Side-chain recognition between a minibinder and glucosamine-6-phosphate deaminase

The target is a bacterial glucosamine-6-phosphate deaminase, an enzyme of amino sugar metabolism. Its site is a patch of helices and loops in which nonpolar side chains lie among lysines and acidic residues. The binder has 68 residues in three helices.

Target sequence: MKIIVKKDYESLSNTAANIIKEEIEKKENFLLGLATGSTPIGTYKELIRFHKEEGLDFSKVVTFNLDEYLNIPYTNSNSYHYFMEENLFKHINVPKDNIHIPDGNAEDVGKFCREYDKKIEDYGGMDLQILGIGENGHIAFNEPDDELYLGTHIAGLTESTIKANSRFFDSIDEVPKKAITMGIGSIMKSKKILLLANGEKKAPMIAELLKQEKVSTKIPASFLLLHPDVVVILDEAAAKDYLKEV

Starting binder: MSEAQQEAFQAFEQARRLFNDEDFDPNGGDAREYRERLLAALEALMQLMRDGEITAEDFAEFRQIWRQ

Modelled complex:
Amino acid sequence: MKIIVKKDYESLSNTAANIIKEEIEKKENFLLGLATGSTPIGTYKELIRFHKEEGLDFSKVVTFNLDEYLNIPYTNSNSYHYFMEENLFKHINVPKDNIHIPDGNAEDVGKFCREYDKKIEDYGGMDLQILGIGENGHIAFNEPDDELYLGTHIAGLTESTIKANSRFFDSIDEVPKKAITMGIGSIMKSKKILLLANGEKKAPMIAELLKQEKVSTKIPASFLLLHPDVVVILDEAAAKDYLKEV
Amino acid sequence: MSEAQQEAFQAFEQARRLFNDEDFDPNGGDAREYRERLLAALEALMQLMRDGEITAEDFAEFRQIWRQ
Repeated sequence: MKIIVKKDYESLSNTAANIIKEEIEKKENFLLGLATGSTPIGTYKELIRFHKEEGLDFSKVVTFNLDEYLNIPYTNSNSYHYFMEENLFKHINVPKDNIHIPDGNAEDVGKFCREYDKKIEDYGGMDLQILGIGENGHIAFNEPDDELYLGTHIAGLTESTIKANSRFFDSIDEVPKKAITMGIGSIMKSKKILLLANGEKKAPMIAELLKQEKVSTKIPASFLLLHPDVVVILDEAAAKDYLKEV
Repeated sequence: MSEAQQEAFQAFEQARRLFNDEDFDPNGGDAREYRERLLAALEALMQLMRDGEITAEDFAEFRQIWRQ
């Protein structure tokens, strides 16, 4: 793992976006893995700025999102389809046919999951995967468990994830309880992984991960210790506990 | 470290050596072989975790061999 600590969230976001820009510029038909949540928003703002102000071209980029809720209308502002449109896709020139987000409304979800992994493989594999990390060490919807799935699959959300998501819905009963997610194997097949974490709430898990003491299904992000090319970008708040140990 | 653990971590080492080869073609058959080897190594590791957790000591021992 290469560890980069930036002063603040804006500096973290700029650093991440510059790495993505440089990688996109190296290759035609670049496969970019995308995440949702608050962490990558600043990175997406910088990518949009590079597109509009510096001419960064997304016309040959192919995108794959990590996950999406089951049984959520894409017009719902809590869907990841909605999130990606609002925070990235409507502001850049990525072709609509090159955008891939898990279809939580598919008639045969099991078949969709296999076809999602196959499509990534048919494109030649993910070039760069953007990841966030949960306070419990989850990546995508790969939650702490006795076993983890290698391929794209249906995951049940933990109570902690449902509680964390509940502030975006009118009631806890409206929070989706299942999602389609890329598995640990799907993620680990990426040529390069860019792990982003910001804010003090991430500090304990980041310190635990960066001890590099174990690989455990109880800390799904710990599988990244086995990956040959991981860049971890932190703000000082997220690095707080790690830096005390260094 | 058990023989099964050594085999799983050696499979990761083989995938990593292929990925880090000077002549590695990220857009060709080498990249496909890397992904195939990686998945096989992950499946072997997941089987060991279903039978027991990979301990911090086991992982530390392998990381020392891995860095050589």

All structures and outcomes described here are model predictions, untested by experiment. Each step mutates the reference, meaning the best design so far, and is compared with it.

The first step changes L to M at position 38, I to M at 54 and A to R at 60. With these mutations, binding would probably be improved. In the second helix, M38 rests against target M188 as the leucine did. Loop residue 54 gives up a faint contact, and R60 in the third helix grazes target E213. The unchanged binder Y34 gains hydrogen bonds to target H227 and the M188 backbone. No mutation can be credited alone, and all three enter the reference.

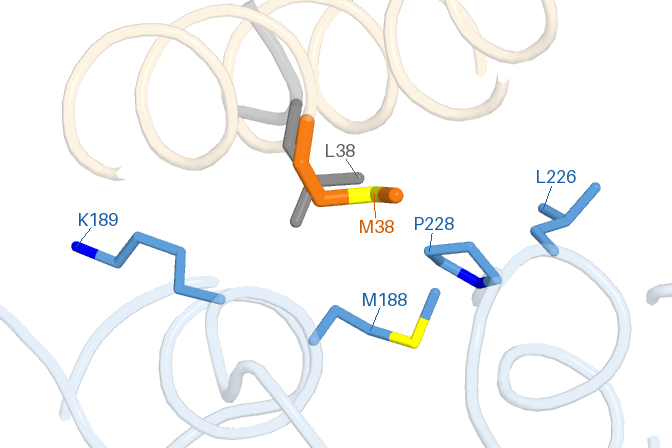
L to M at position 38 near target M188, K189, L226 and P228, with the old side chain gray, the new one orange and the target blue. In every panel, a dashed line is a polar contact in that particular model; the text follows the consensus of the predictions, so the two can differ.

Changing Y to N at position 34, E to T at 43 and R to D at 63 may render the binder far less potent than the reference. The model finds no reliable placement for it. In the reference, Y34 lies against target K189 and P228, E43 against L150, and R63 hydrogen-bonds to the Q212 backbone. All three replacements are shorter and may fail to reach these partners.

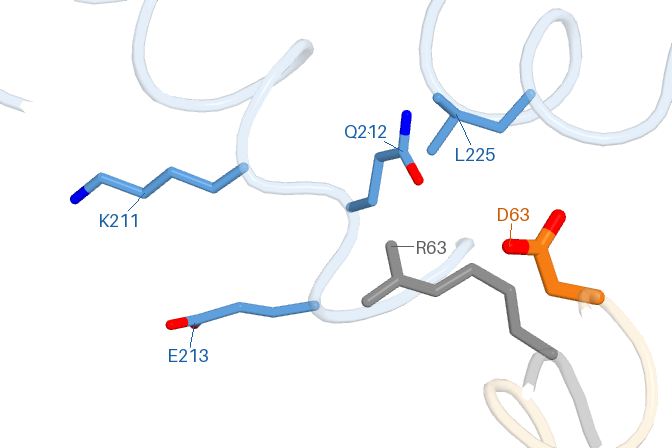
R to D at position 63, with target K211, Q212, E213 and L225.

The next step combines R to E at position 32, L to M at 45 and M to Q at 46, and the likely reading is a large loss in affinity. No dependable complex emerges. Binder R32 and L45 only brush the target, whereas M46 sits on target L148, L150 and F223. A polar amide on that oily surface is a plausible cause, though it is not tested separately.

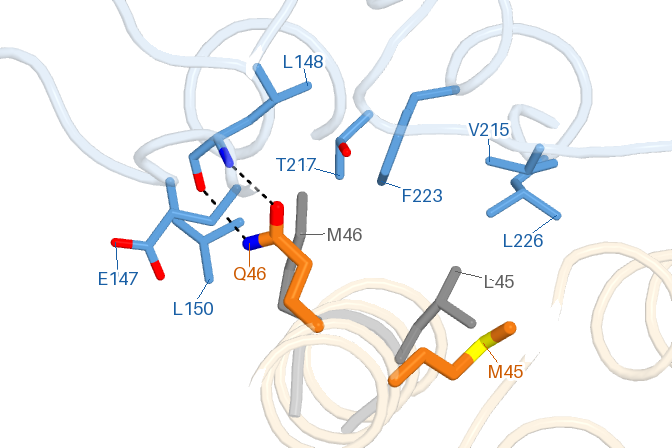
M to Q at position 46 and L to M at 45, with target E147, L148, L150, V215, T217, F223 and L226.

For F to Y at position 12, L to S at 42 and E to Y at 43, the computed verdict is strongly destabilizing for binding. The variant's position on the target is uncertain. In the reference, F12 of the first helix touches target L226, and L42 covers M188 and F223. Serine would probably leave a gap there, while the tyrosines bring hydroxyls toward target L226 and L150.

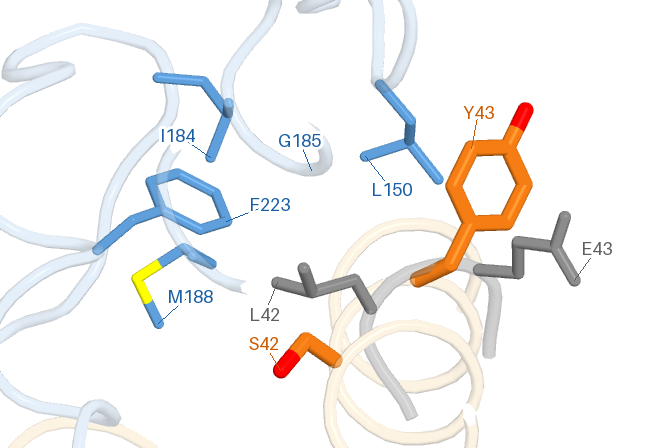
L to S at position 42 and E to Y at 43, laid onto the reference pose, with target L150, I184, G185, M188 and F223.

Where R becomes V at position 32, M becomes Y at 38 and R becomes V at 50, predicted affinity falls sharply. Again the binding geometry is unresolved. Valine cannot keep the salt bridge from binder R50 to target E147, and a rigid tyrosine may fit poorly where flexible M38 meets target M188. Either could contribute.

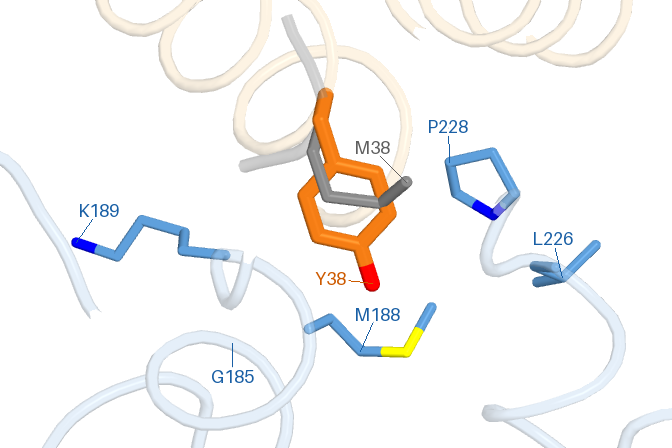
M to Y at position 38, laid onto the reference pose, with target G185, M188, K189, L226 and P228.

The variant with Y to F at position 34 is a keeper, predicted to bind far better. Removing the hydroxyl eliminates the hydrogen bonds to target H227 and the M188 backbone, and the K189 contact goes too, but the ring stays on P228. The contacts alone do not explain the gain. A partly buried hydroxyl must shed water, and its bonds here may not repay that cost. F34 joins the reference.

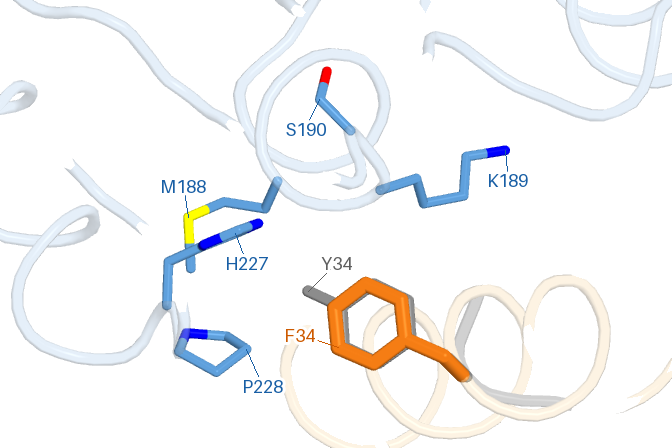
Y to F at position 34, with target M188, K189, S190, H227 and P228.

If F were changed to R at position 19, M to L at 49 and F to I at 62, binding would probably be severely compromised. The model cannot settle on a complex. In the reference, F19 lies on target K191, P228 and D229, and M49 on V215 and F223. Binder F62 has no lasting target contact, so any effect there may act through the binder's own fold.

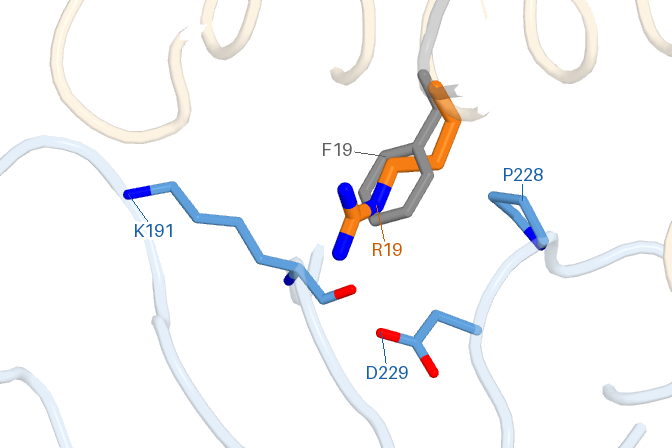
F to R at position 19, laid onto the reference pose, with target K191, P228 and D229.

Changing F to R at position 19, M to L at 46 and A to P at 56 may render the binder more potent. R19 keeps the contact with target P228 and adds a salt bridge to D229 and a hydrogen bond to the K191 backbone. L46 retains target L150 and F223 but leaves L148. Early in the third helix, P56 adds a contact with target S216 and a backbone hydrogen bond with V215, while binder E57 pairs with K214. All three mutations are carried forward. Arginine at 19 is evidently tolerated, which turns suspicion for the preceding loss toward positions 49 and 62.

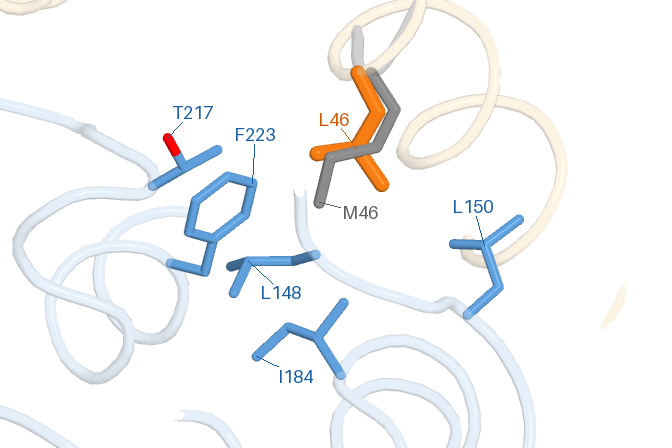
M to L at position 46, with target L148, L150, I184, T217 and F223.

For N to D at position 27, R to Q at 32 and E to V at 43, the reading is probably a large loss in affinity. In the binder's first loop, D27 trades a hydrogen bond with target K27 for a salt bridge. Q32 loses a slight contact with target E121, and V43 scarcely reaches L150. Farther away, binder P56 loses its bond with target V215 and R50 leaves E147, suggesting a shift in how the binder sits.

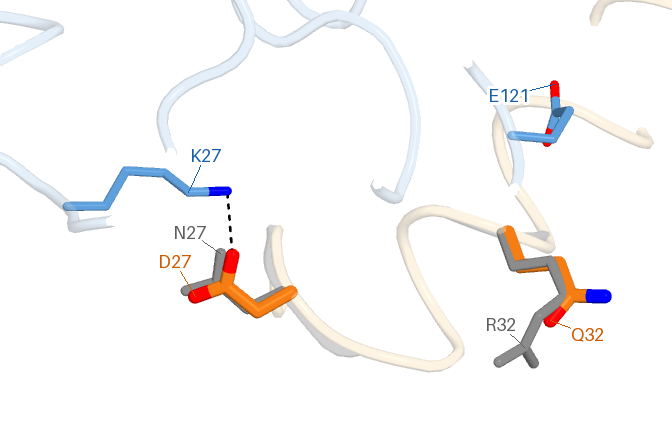
N to D at position 27 and R to Q at 32, with target K27 and E121.

For N to D at position 27 alone, the computed verdict is neutral for binding. The salt bridge to target K27 forms again, but the carboxylate also lies near target D127, so attraction and repulsion may cancel. The preceding loss thus more likely involves position 32 or 43. The reference keeps N27.

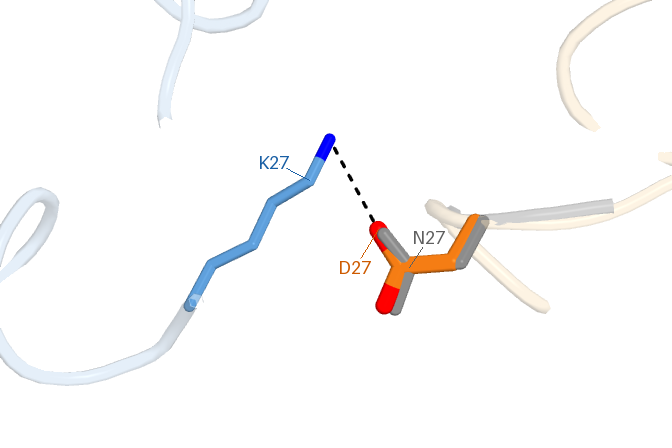
N to D at position 27, with target K27.

Where R becomes H at position 19, P becomes W at 26 and L becomes M at 42, predicted affinity is roughly preserved. H19 keeps the bond to the target K191 backbone but forms no salt bridge with D229. W26 lies on target D127 and K191 in place of a backbone hydrogen bond, and M42 adds I184 to its partners M188 and F223. Binder N27 loses its bond to target K27. These exchanges may balance, and the reference stands.

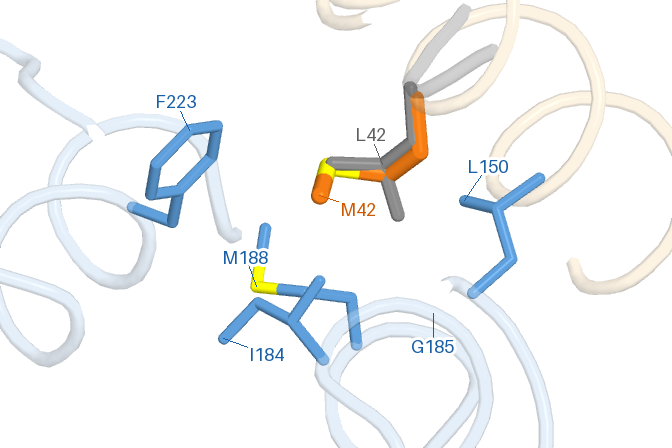
L to M at position 42, with target L150, I184, G185, M188 and F223.

The variant with E to R at position 33 is one to drop, predicted to bind far worse. Neither side chain makes sustained contact with the target, so direct contacts offer no explanation. Yet distant binder P56 loses target V215 and S216, and E57 no longer rests on K214. The charge reversal may disturb the binder's helices or their approach to a lysine-rich site.

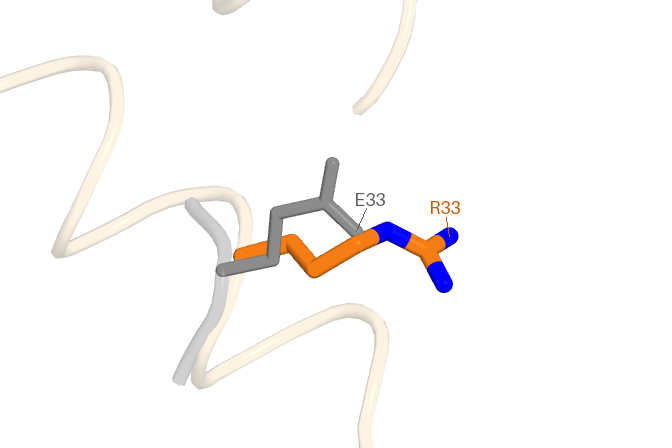
E to R at position 33, with no target residue close enough to be drawn.

If L were changed to M at position 46, R to K at 50 and E to R at 57, binding would probably be compromised. M46 gains target L148 and I184, and K50 forms a salt bridge with E147. However, R57 abandons target K214, as expected of like charges, and binder P56 loses V215 and S216. The gains in the second helix apparently do not offset the losses in the third.

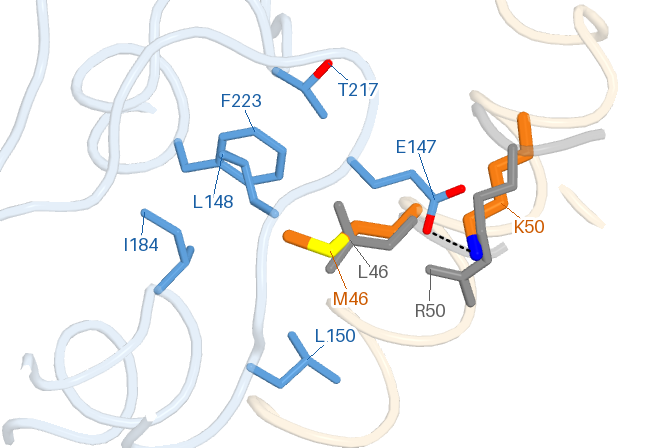
L to M at position 46 and R to K at 50, with target E147, L148, L150, I184, T217 and F223.

Changing E to M at position 43 may render the binder far less potent. Both side chains lie on target L150, so the local contact does not explain the loss. Elsewhere, binder F9 leaves target L226, and P56 again loses V215 and S216. Every variant replacing this glutamate fares much worse, and here the mutation is isolated, suggesting that its charge helps maintain the overall arrangement.

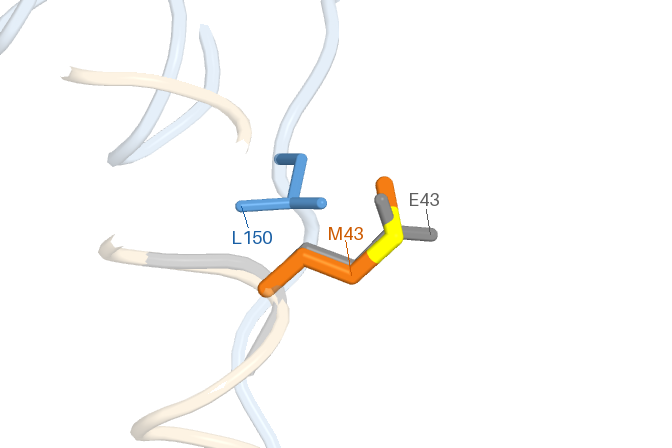
E to M at position 43, with target L150.

For P back to A at position 56, the reading is probably a loss in affinity. Alanine still touches target K214, but the S216 contact, the V215 backbone bond and the salt bridge from binder E57 disappear. A new hydrogen bond from binder R63 to target Q212 does not compensate. Proline restricts the backbone and plausibly holds this part of the helix in register with the target loop.

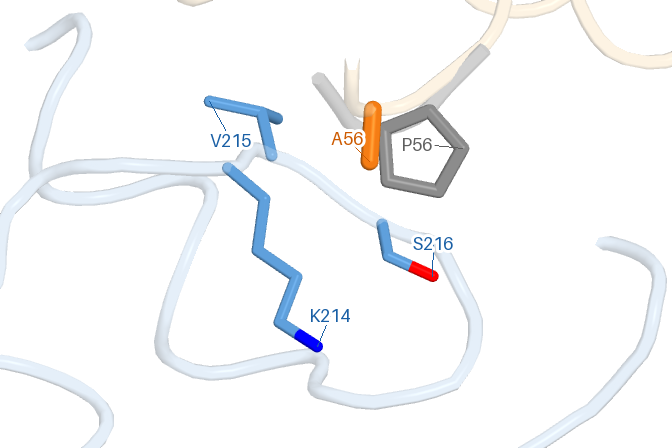
P to A at position 56, with target K214, V215 and S216.

For R to K at position 19, E to D at 57 and W to T at 66, the computed verdict is neutral for binding. K19 reproduces arginine's bonds to target K191 and D229. The shorter D57 only skims target E213 and K214, and T66 loses L226. Neither lost interaction appears essential in this combination, and the reference is unchanged.

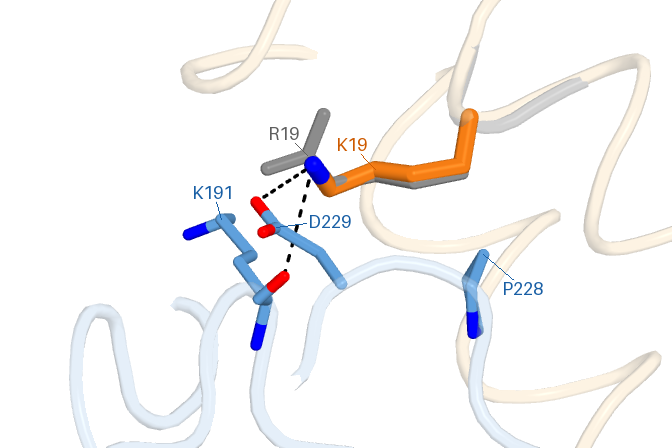
R to K at position 19, with target K191, P228 and D229.

The best design is therefore the one from the eighth step, predicted to bind far better than the starting binder, with a confidently modelled interface. It carries R19, F34, M38, L46, M54, P56 and R60.

Final binder: MSEAQQEAFQAFEQARRLRNDEDFDPNGGDAREFRERMLAALEALLQLMRDGEMTPEDFREFRQIWRQ

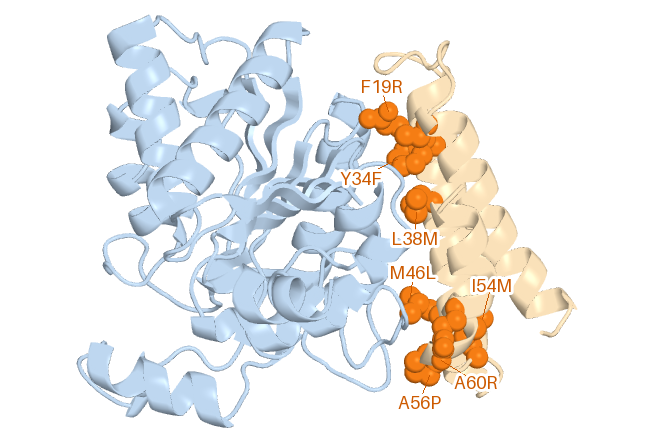
The final complex, with the target pale blue, the binder pale orange and the side chains that differ from the start as orange spheres.

For this target, the predictions favor a nonpolar face at binder positions 38, 42, 46 and 49, covering target M188, L150, F223 and V215. Leucine and methionine serve here, although the one variant with leucine at 49 fares poorly. Phenylalanine is preferred to tyrosine at binder position 34, against target P228. Proline is favored at 56 beside the target K214 to S216 loop, with binder F59 packed nearby, although F59 is never varied.

Around this core, the predictions accept arginine, lysine or histidine at binder position 19, facing target K191 and D229, and asparagine or aspartate at 27. They favor keeping E33, E43 and, less certainly, an acidic residue at 57. They disfavor arginine at 33, methionine at 43 and, on the evidence of combined mutations only, polar or bulky replacements in the nonpolar face. Among the variants with a resolved complex, every predicted loss coincides with losing the backbone bond between binder position 56 and target V215.